The target is the universal stress protein of Nocardioides zeae.

Target sequence: MNAPVVVLHAPSEAGAAALLSAAHIAREKNSGLVVVATTSGVDDDRSEEVEREVAVGQVTAVIGAPDADVPWTLDLVRPGADAAAMLVGAVEAHEPRLLVIGSRQRSPLGKMLLGRTLQRLLLEVSVPVLVVKAGRPLDDGNV

Starting minibinder: SSNIKVKVLREEESPRHVRVDAELTDLDSPNGESIRVSLIMSKEDYEEFKKKGGNAKALIEKYASLLN

Here is the predicted structure of the unmutated complex.
Amino acid sequence: MNAPVVVLHAPSEAGAAALLSAAHIAREKNSGLVVVATTSGVDDDRSEEVEREVAVGQVTAVIGAPDADVPWTLDLVRPGADAAAMLVGAVEAHEPRLLVIGSRQRSPLGKMLLGRTLQRLLLEVSVPVLVVKAGRPLDDGNV
Amino acid sequence: SSNIKVKVLREEESPRHVRVDAELTDLDSPNGESIRVSLIMSKEDYEEFKKKGGNAKALIEKYASLLN
Repeated sequence: MNAPVVVLHAPSEAGAAALLSAAHIAREKNSGLVVVATTSGVDDDRSEEVEREVAVGQVTAVIGAPDADVPWTLDLVRPGADAAAMLVGAVEAHEPRLLVIGSRQRSPLGKMLLGRTLQRLLLEVSVPVLVVKAGRPLDDGNV
Repeated sequence: SSNIKVKVLREEESPRHVRVDAELTDLDSPNGESIRVSLIMSKEDYEEFKKKGGNAKALIEKYASLLN
């Protein structure tokens, strides 16, 4: 089995750029794509199913439904008290070749581009991480 | 399979990781728009890649053929 590309989904321009980038890489490498998303809340089966449906819809709107070229799946993760540890575990469980995440900041300097959870994830996963900086074509504003 | 220009902007080392910042341009795009990426990996893996004759540009090309 080809090691998949894993991407963290967020409903934002940066998240969409990450999805597009990850899908392109997965197609080029003939690998699978796993989309990791987090739940926002209530520990209840009905709420989780609704969140799953919403996440699938958001991902489908960006990269299309899973197909033979990009056979992606969704992994919905409940982060708990230590979100970084749970995300690291979820990513590593797929044994990926690459983790992709999105950032809106144009600056390559770093820590302000990602929250603490994502910064920890970036340092603790055992695979290369590609951070895609989604810039609007019209500039990201004055620096 | 892609017509992507890779421009390495910088390499930064920390105690355990290397970050390679690059700008990717789709040469087939009439607008010449580019995206920025950062590739972060363990220092050990980066040094192993370089021992095999690699460099920062080749590393980005390996992982960031995103625009075809």

Every structure and binding outcome here comes from computation, not from measurement.

## Trial 1

K62R+Y63A alters the binder's second helix, where Lys62 forms a backbone hydrogen bond with target Lys29, and Tyr63 rests against target Leu98 and Pro128. Which is predicted to bind more tightly, this variant or the starting baseline?

Result: The baseline. The variant cannot be placed reliably on the target. Losing the aromatic ring may uncover a hydrophobic patch, but the two replacements are not tested separately.

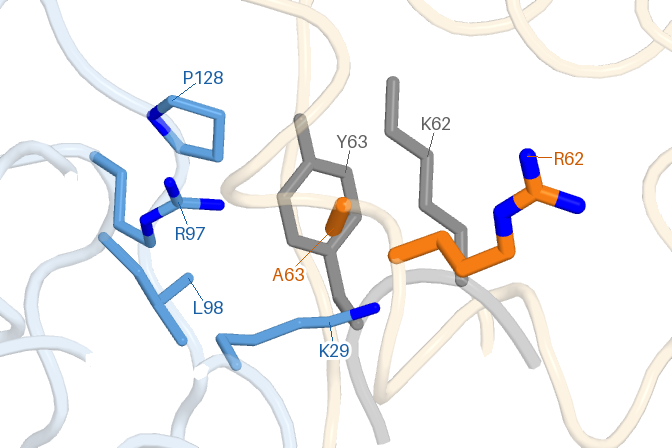
K62R+Y63A near target Lys29, Arg97, Leu98 and Pro128, with old side chains gray, new ones orange and target residues blue. Dashes in these pictures mark polar contacts in a single prediction; the discussion ignores those that don't recur across predictions.

## Trial 2

Binder Arg10, in the first strand, grazes target Pro108 and Leu109, while Leu39, in the third, contacts target Leu130. Does R10M+L39Y strengthen predicted binding?

Result: No, it weakens, and no dependable pose emerges. Tyrosine may be too bulky beside Leu130, though R10M could also contribute.

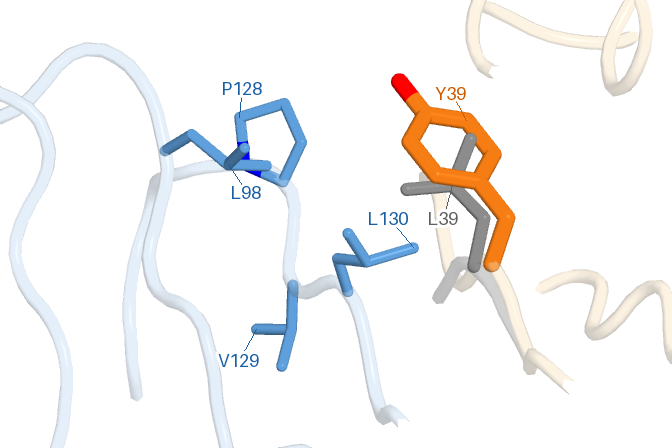
L39Y near target Leu98, Pro128, Val129 and Leu130.

## Trial 3

Binder Ser38, in the third strand, pairs its backbone with target Val131 and hydrogen-bonds to target Lys133. Does S38T make the modelled binder less sticky?

Result: No, it is about equally sticky. Both interactions persist, probably because threonine keeps the hydroxyl and adds only a methyl group.

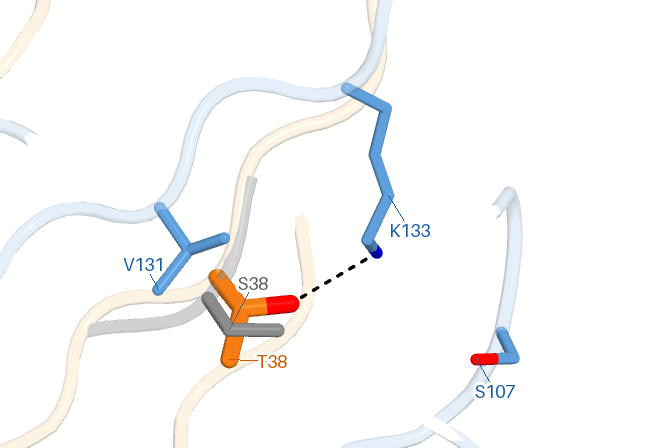
S38T near target Ser107, Val131 and Lys133.

## Trial 4

Binder Ile40 lies against target Leu122 and pairs its backbone with target Val129; the terminal Asn68 brushes target His24 and Glu28. Does I40R+N68K give better predicted affinity?

Result: No, about equal affinity. Arg40 keeps both contacts, its hydrocarbon stem perhaps standing in for isoleucine. Lys68 finds no lasting partner, while binder Ser65 now meets Glu28.

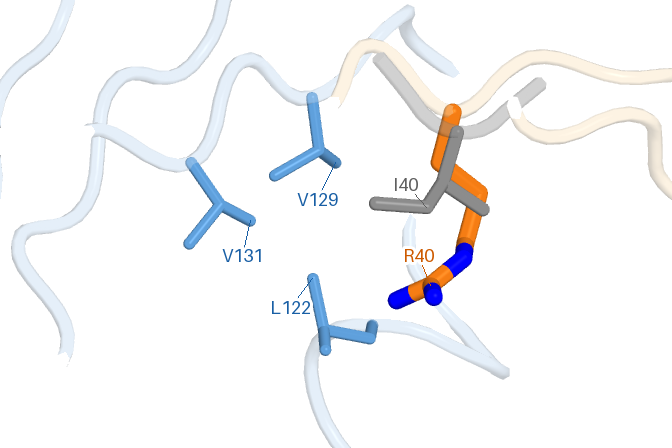
I40R near target Leu122, Val129 and Val131.

## Trial 5

S38V removes the hydroxyl from binder Ser38, which bonds to target Lys133 and pairs its backbone with target Val131. How does this look for binding?

Result: Unremarkable, with predicted binding essentially unchanged. The backbone pairing stays, the Lys133 hydrogen bond goes, and binder Asp21 forms a salt bridge with that lysine. The hydroxyl appears dispensable.

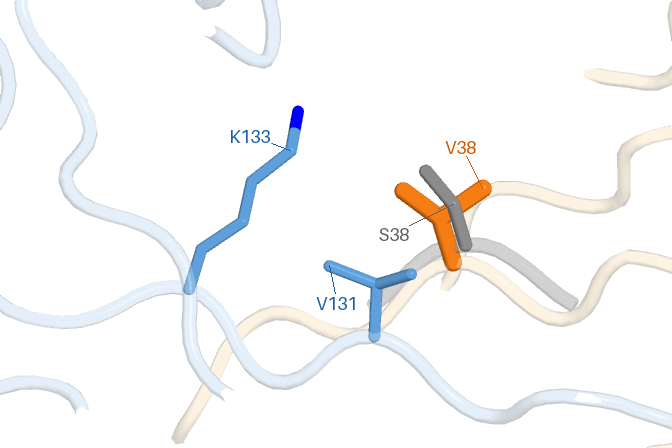
S38V near target Val131 and Lys133.

## Trial 6

Binder Lys62, in the second helix, makes a backbone hydrogen bond with target Lys29. Does predicted binding survive K62Y intact?

Result: Yes, and it improves greatly, so K62Y enters the baseline. Tyr62 makes the same bond, leaving the gain unexplained by contacts. Removing a positive charge near target Lys29 and Arg97 may help.

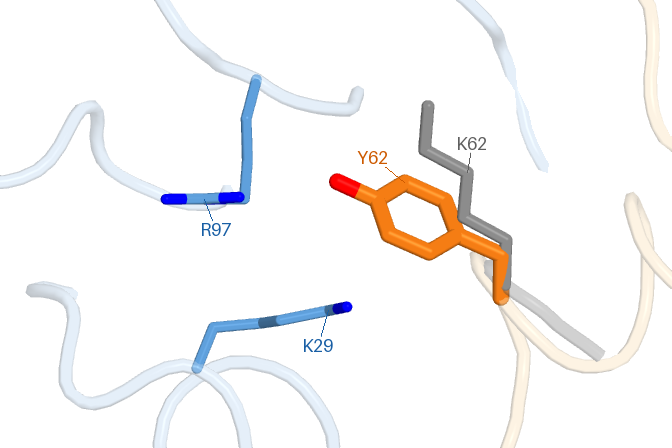
K62Y near target Lys29 and Arg97.

## Trial 7

Binder Arg36, in the third strand, lies alongside target Lys133 and pairs with its backbone. Which is expected to bind more tightly, R36E or the baseline?

Result: The baseline, by a wide margin. Glu36 keeps both contacts and even adds a salt bridge to Lys133, so the contacts do not account for the loss. An attractive charge pair does not guarantee a better design.

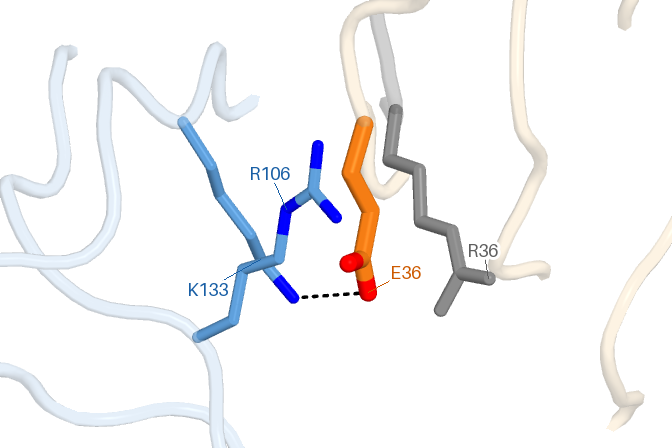
R36E near target Arg106 and Lys133.

## Trial 8

Binder Ala64, in the second helix, only just reaches target Ile25. Does A64Y strengthen predicted binding?

Result: No, it stays about the same, and the baseline keeps alanine. Tyr64 hydrogen-bonds to target Ser21 and nestles against His24, Ile25 and Leu130. The ring evidently fits, but these extra contacts bring no clear gain.

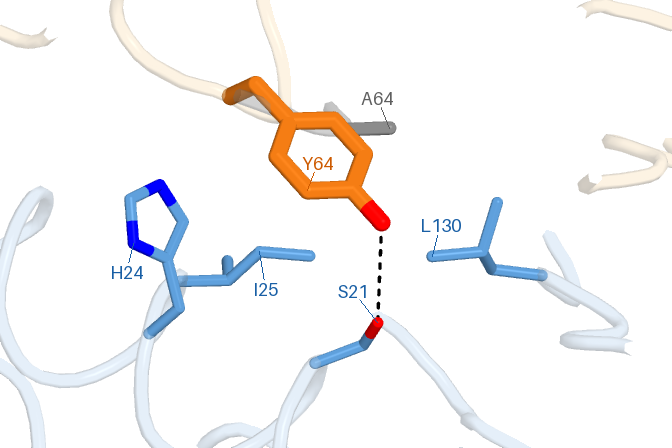
A64Y near target Ser21, His24, Ile25 and Leu130.

## Trial 9

Binder Leu39 sits against target Leu130. Does L39F make the modelled binder less sticky?

Result: Yes, far less, with no trustworthy pose. Phenylalanine is hydrophobic too, so the likely problem is the size and shape of its ring, as with tyrosine earlier.

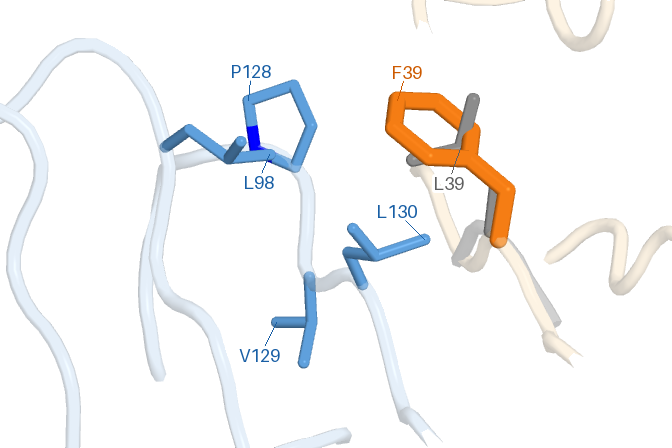
L39F near target Leu98, Pro128, Val129 and Leu130.

## Trial 10

In the current baseline, binder Ser38 pairs its backbone with target Val131. Does S38F give better predicted affinity?

Result: No, much poorer affinity, and the binder's placement becomes uncertain. Since threonine and valine are tolerated, the large ring probably crowds the paired strands.

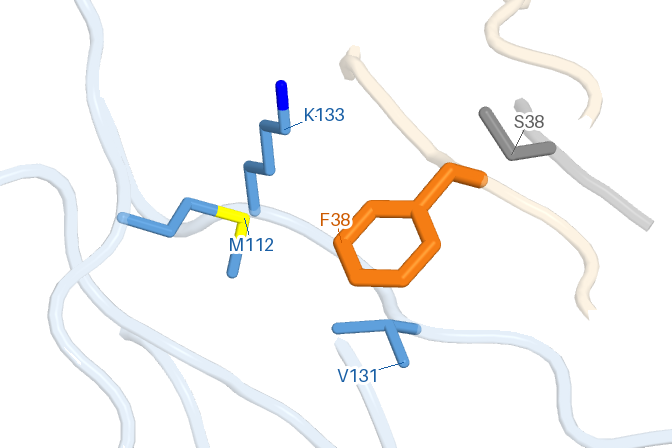
S38F near target Met112, Val131 and Lys133.

## Trial 11

Ser1, at the binder's N-terminus, makes a backbone hydrogen bond with target Glu28. How does S1D look for binding?

Result: Poor; predicted binding deteriorates. Asp1 holds no stable contact with the target, plausibly because Glu28 repels its negative charge.

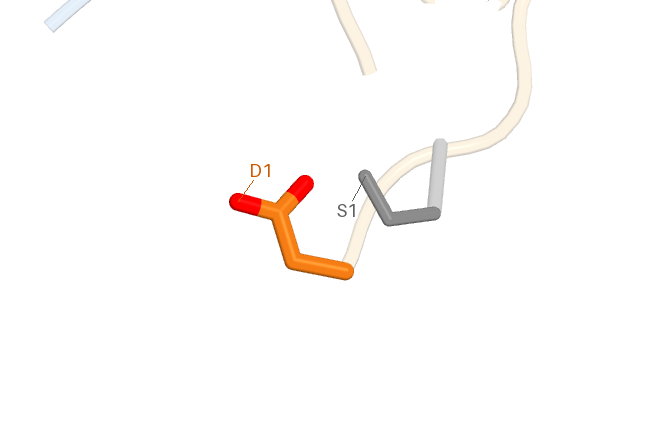
S1D, with the old binder overlaid on the new pose and no target residue near enough to draw.

## Trial 12

Binder Arg19, in the second strand, has no persistent target contact, and Ala64 skims target Ile25. Does predicted binding survive R19Q+A64Y intact?

Result: Yes, and it improves greatly; both replacements join the baseline. Gln19 lightly touches target Met112. Tyr64 contacts target Ser21, His24, Ile25 and Leu130, with a hydrogen bond to Ser21 and a backbone one to His24, while binder Tyr63 loses target Leu98.

Because A64Y alone made little difference, the gain seems to need R19Q, by itself or together with the tyrosine. Shedding another positive charge may help, but R19Q is never tested alone.

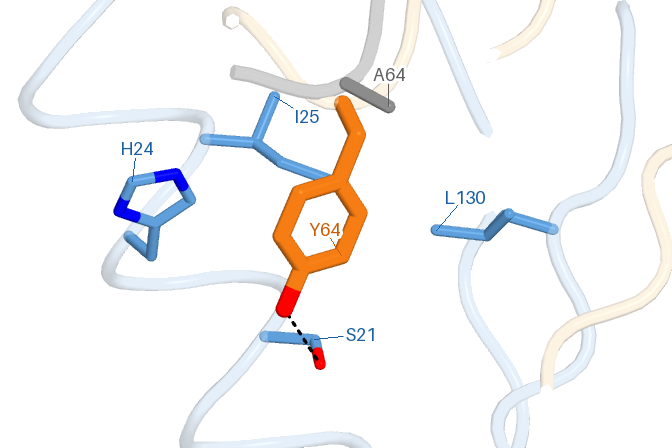
A64Y near target Ser21, His24, Ile25 and Leu130.

## Trial 13

In the binder's third strand, Val37 contacts target Leu130 and Val132, and Ile40 pairs its backbone with target Val129. Which is predicted to bind more tightly, V37L+I40V or the baseline?

Result: The baseline, by far. The variant has no reliable pose. Leucine may overfill one site, or valine may be too short for the other; the trial cannot tell which.

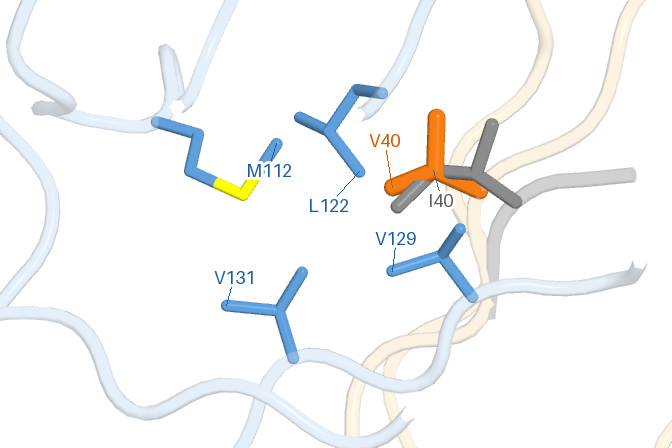
I40V near target Met112, Leu122, Val129 and Val131.

## Trial 14

Binder Arg36 runs beside target Lys133 and hydrogen-bonds backbone to backbone with it. Does R36H strengthen predicted binding?

Result: No, it stays about the same. His36 preserves both contacts. Arginine thus seems replaceable, and glutamate's poor showing may reflect its negative charge.

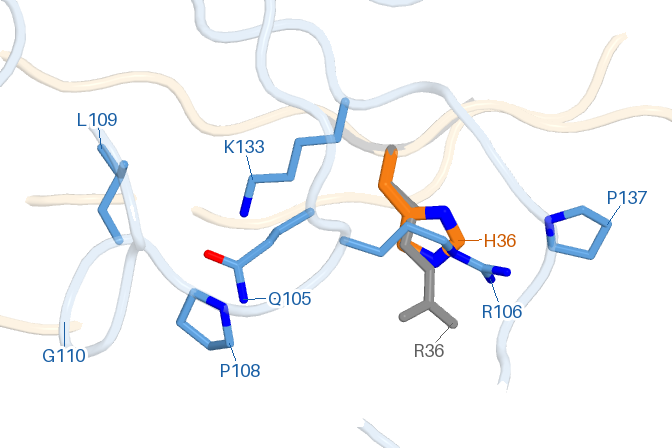
R36H near target Gln105, Arg106, Pro108, Leu109 and Lys133.

## Trial 15

L39E places an acid where binder Leu39 meets target Leu130. Does the modelled binder become less sticky?

Result: Yes, much less, and it cannot be positioned with confidence. Burying a charge against a hydrophobic surface is probably costly. Together with the aromatic variants, this suggests that the site selects for both shape and nonpolar character.

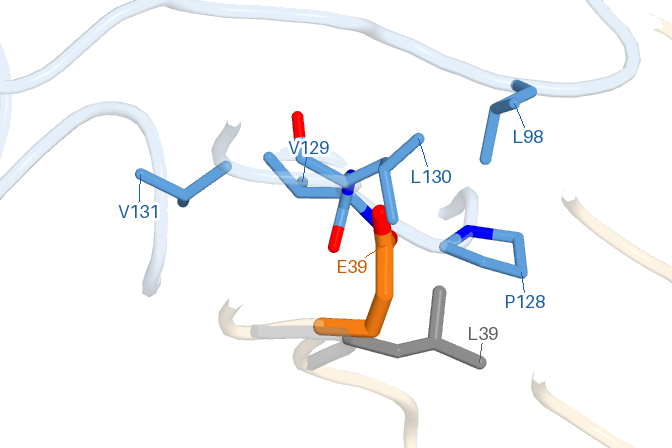
L39E, overlaid on the earlier design's pose, near target Leu98, Pro128, Val129, Leu130 and Val131.

## Trial 16

Binder Ser38 bonds to target Val131 through its backbone and also hydrogen-bonds to target Lys133. Does S38L give better predicted affinity?

Result: No, far poorer affinity. Backbone pairing remains, but the Lys133 bond is lost. Binder Asp21 gains a salt bridge to Lys133, Ile40 meets target Leu122, and Arg36 comes close to the like-charged Lys133. Valine loses the same bond without penalty, so leucine's longer reach is the likelier cause.

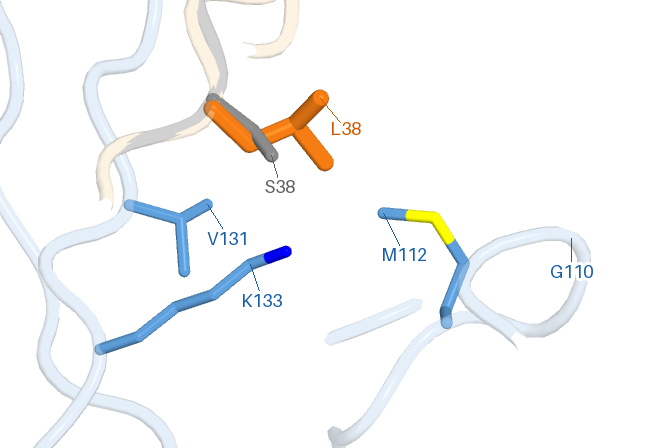
S38L near target Gly110, Met112, Val131 and Lys133.

## Trial 17

Binder Ser65, in the loop after the second helix, presses against target Ile25, Glu28 and Lys29. How does S65G look for binding?

Result: Promising: predicted binding improves, and S65G is carried forward. Gly65 makes only faint contact with Glu28 and Lys29. Dropping the side chain may relieve crowding or let the backbone turn more easily beside Tyr64.

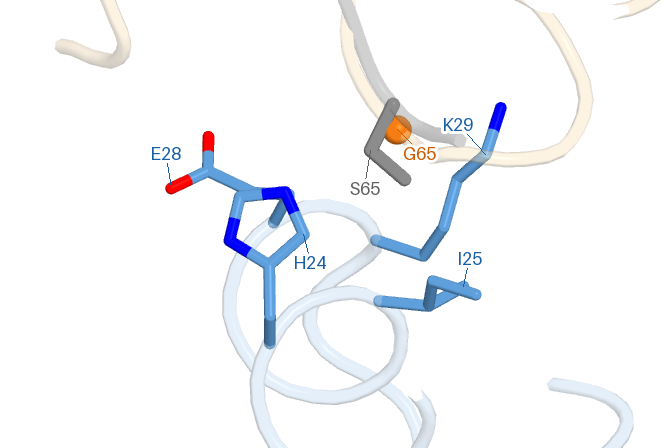
S65G near target His24, Ile25, Glu28 and Lys29.

## What the target wants

The best design carries R19Q+K62Y+A64Y+S65G. It has a confidently modelled interface and is predicted to bind far better than the start.

Final sequence: SSNIKVKVLREEESPRHVQVDAELTDLDSPNGESIRVSLIMSKEDYEEFKKKGGNAKALIEYYYGLLN

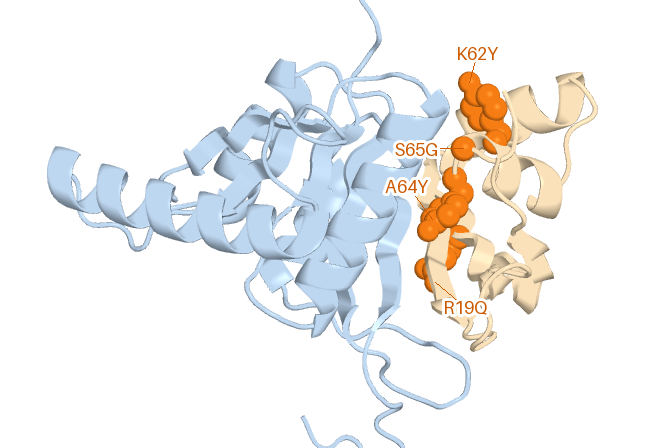
The final complex, with the target pale blue, the binder pale orange and side chains that differ from the start as orange spheres.

The predictions favor a binder strand that pairs with the target's edge, with binder positions 36, 38 and 40 bonding to the backbones of target Lys133, Val131 and Val129. Position 36 accepts arginine or histidine. Position 38 needs something compact: serine, threonine or valine. Binder Val37 and Leu39 cover target Val132 and Leu130 and are best retained, while position 40 tolerates isoleucine or, alongside N68K, arginine.

Around this strand, binder Met41 and Tyr63 cover target Pro128, His17 meets target Leu123, and Asp21 pairs with target Lys133. Facing the target helix from Ser21 to Lys29, the models favor tyrosine at binder position 62, glycine at 65, and tyrosine at 64 when accompanied by glutamine at 19.

The predictions disfavor acids at binder positions 1, 36 and 39, leucine or phenylalanine at 38, an aromatic ring at 39, and the combinations K62R+Y63A and V37L+I40V.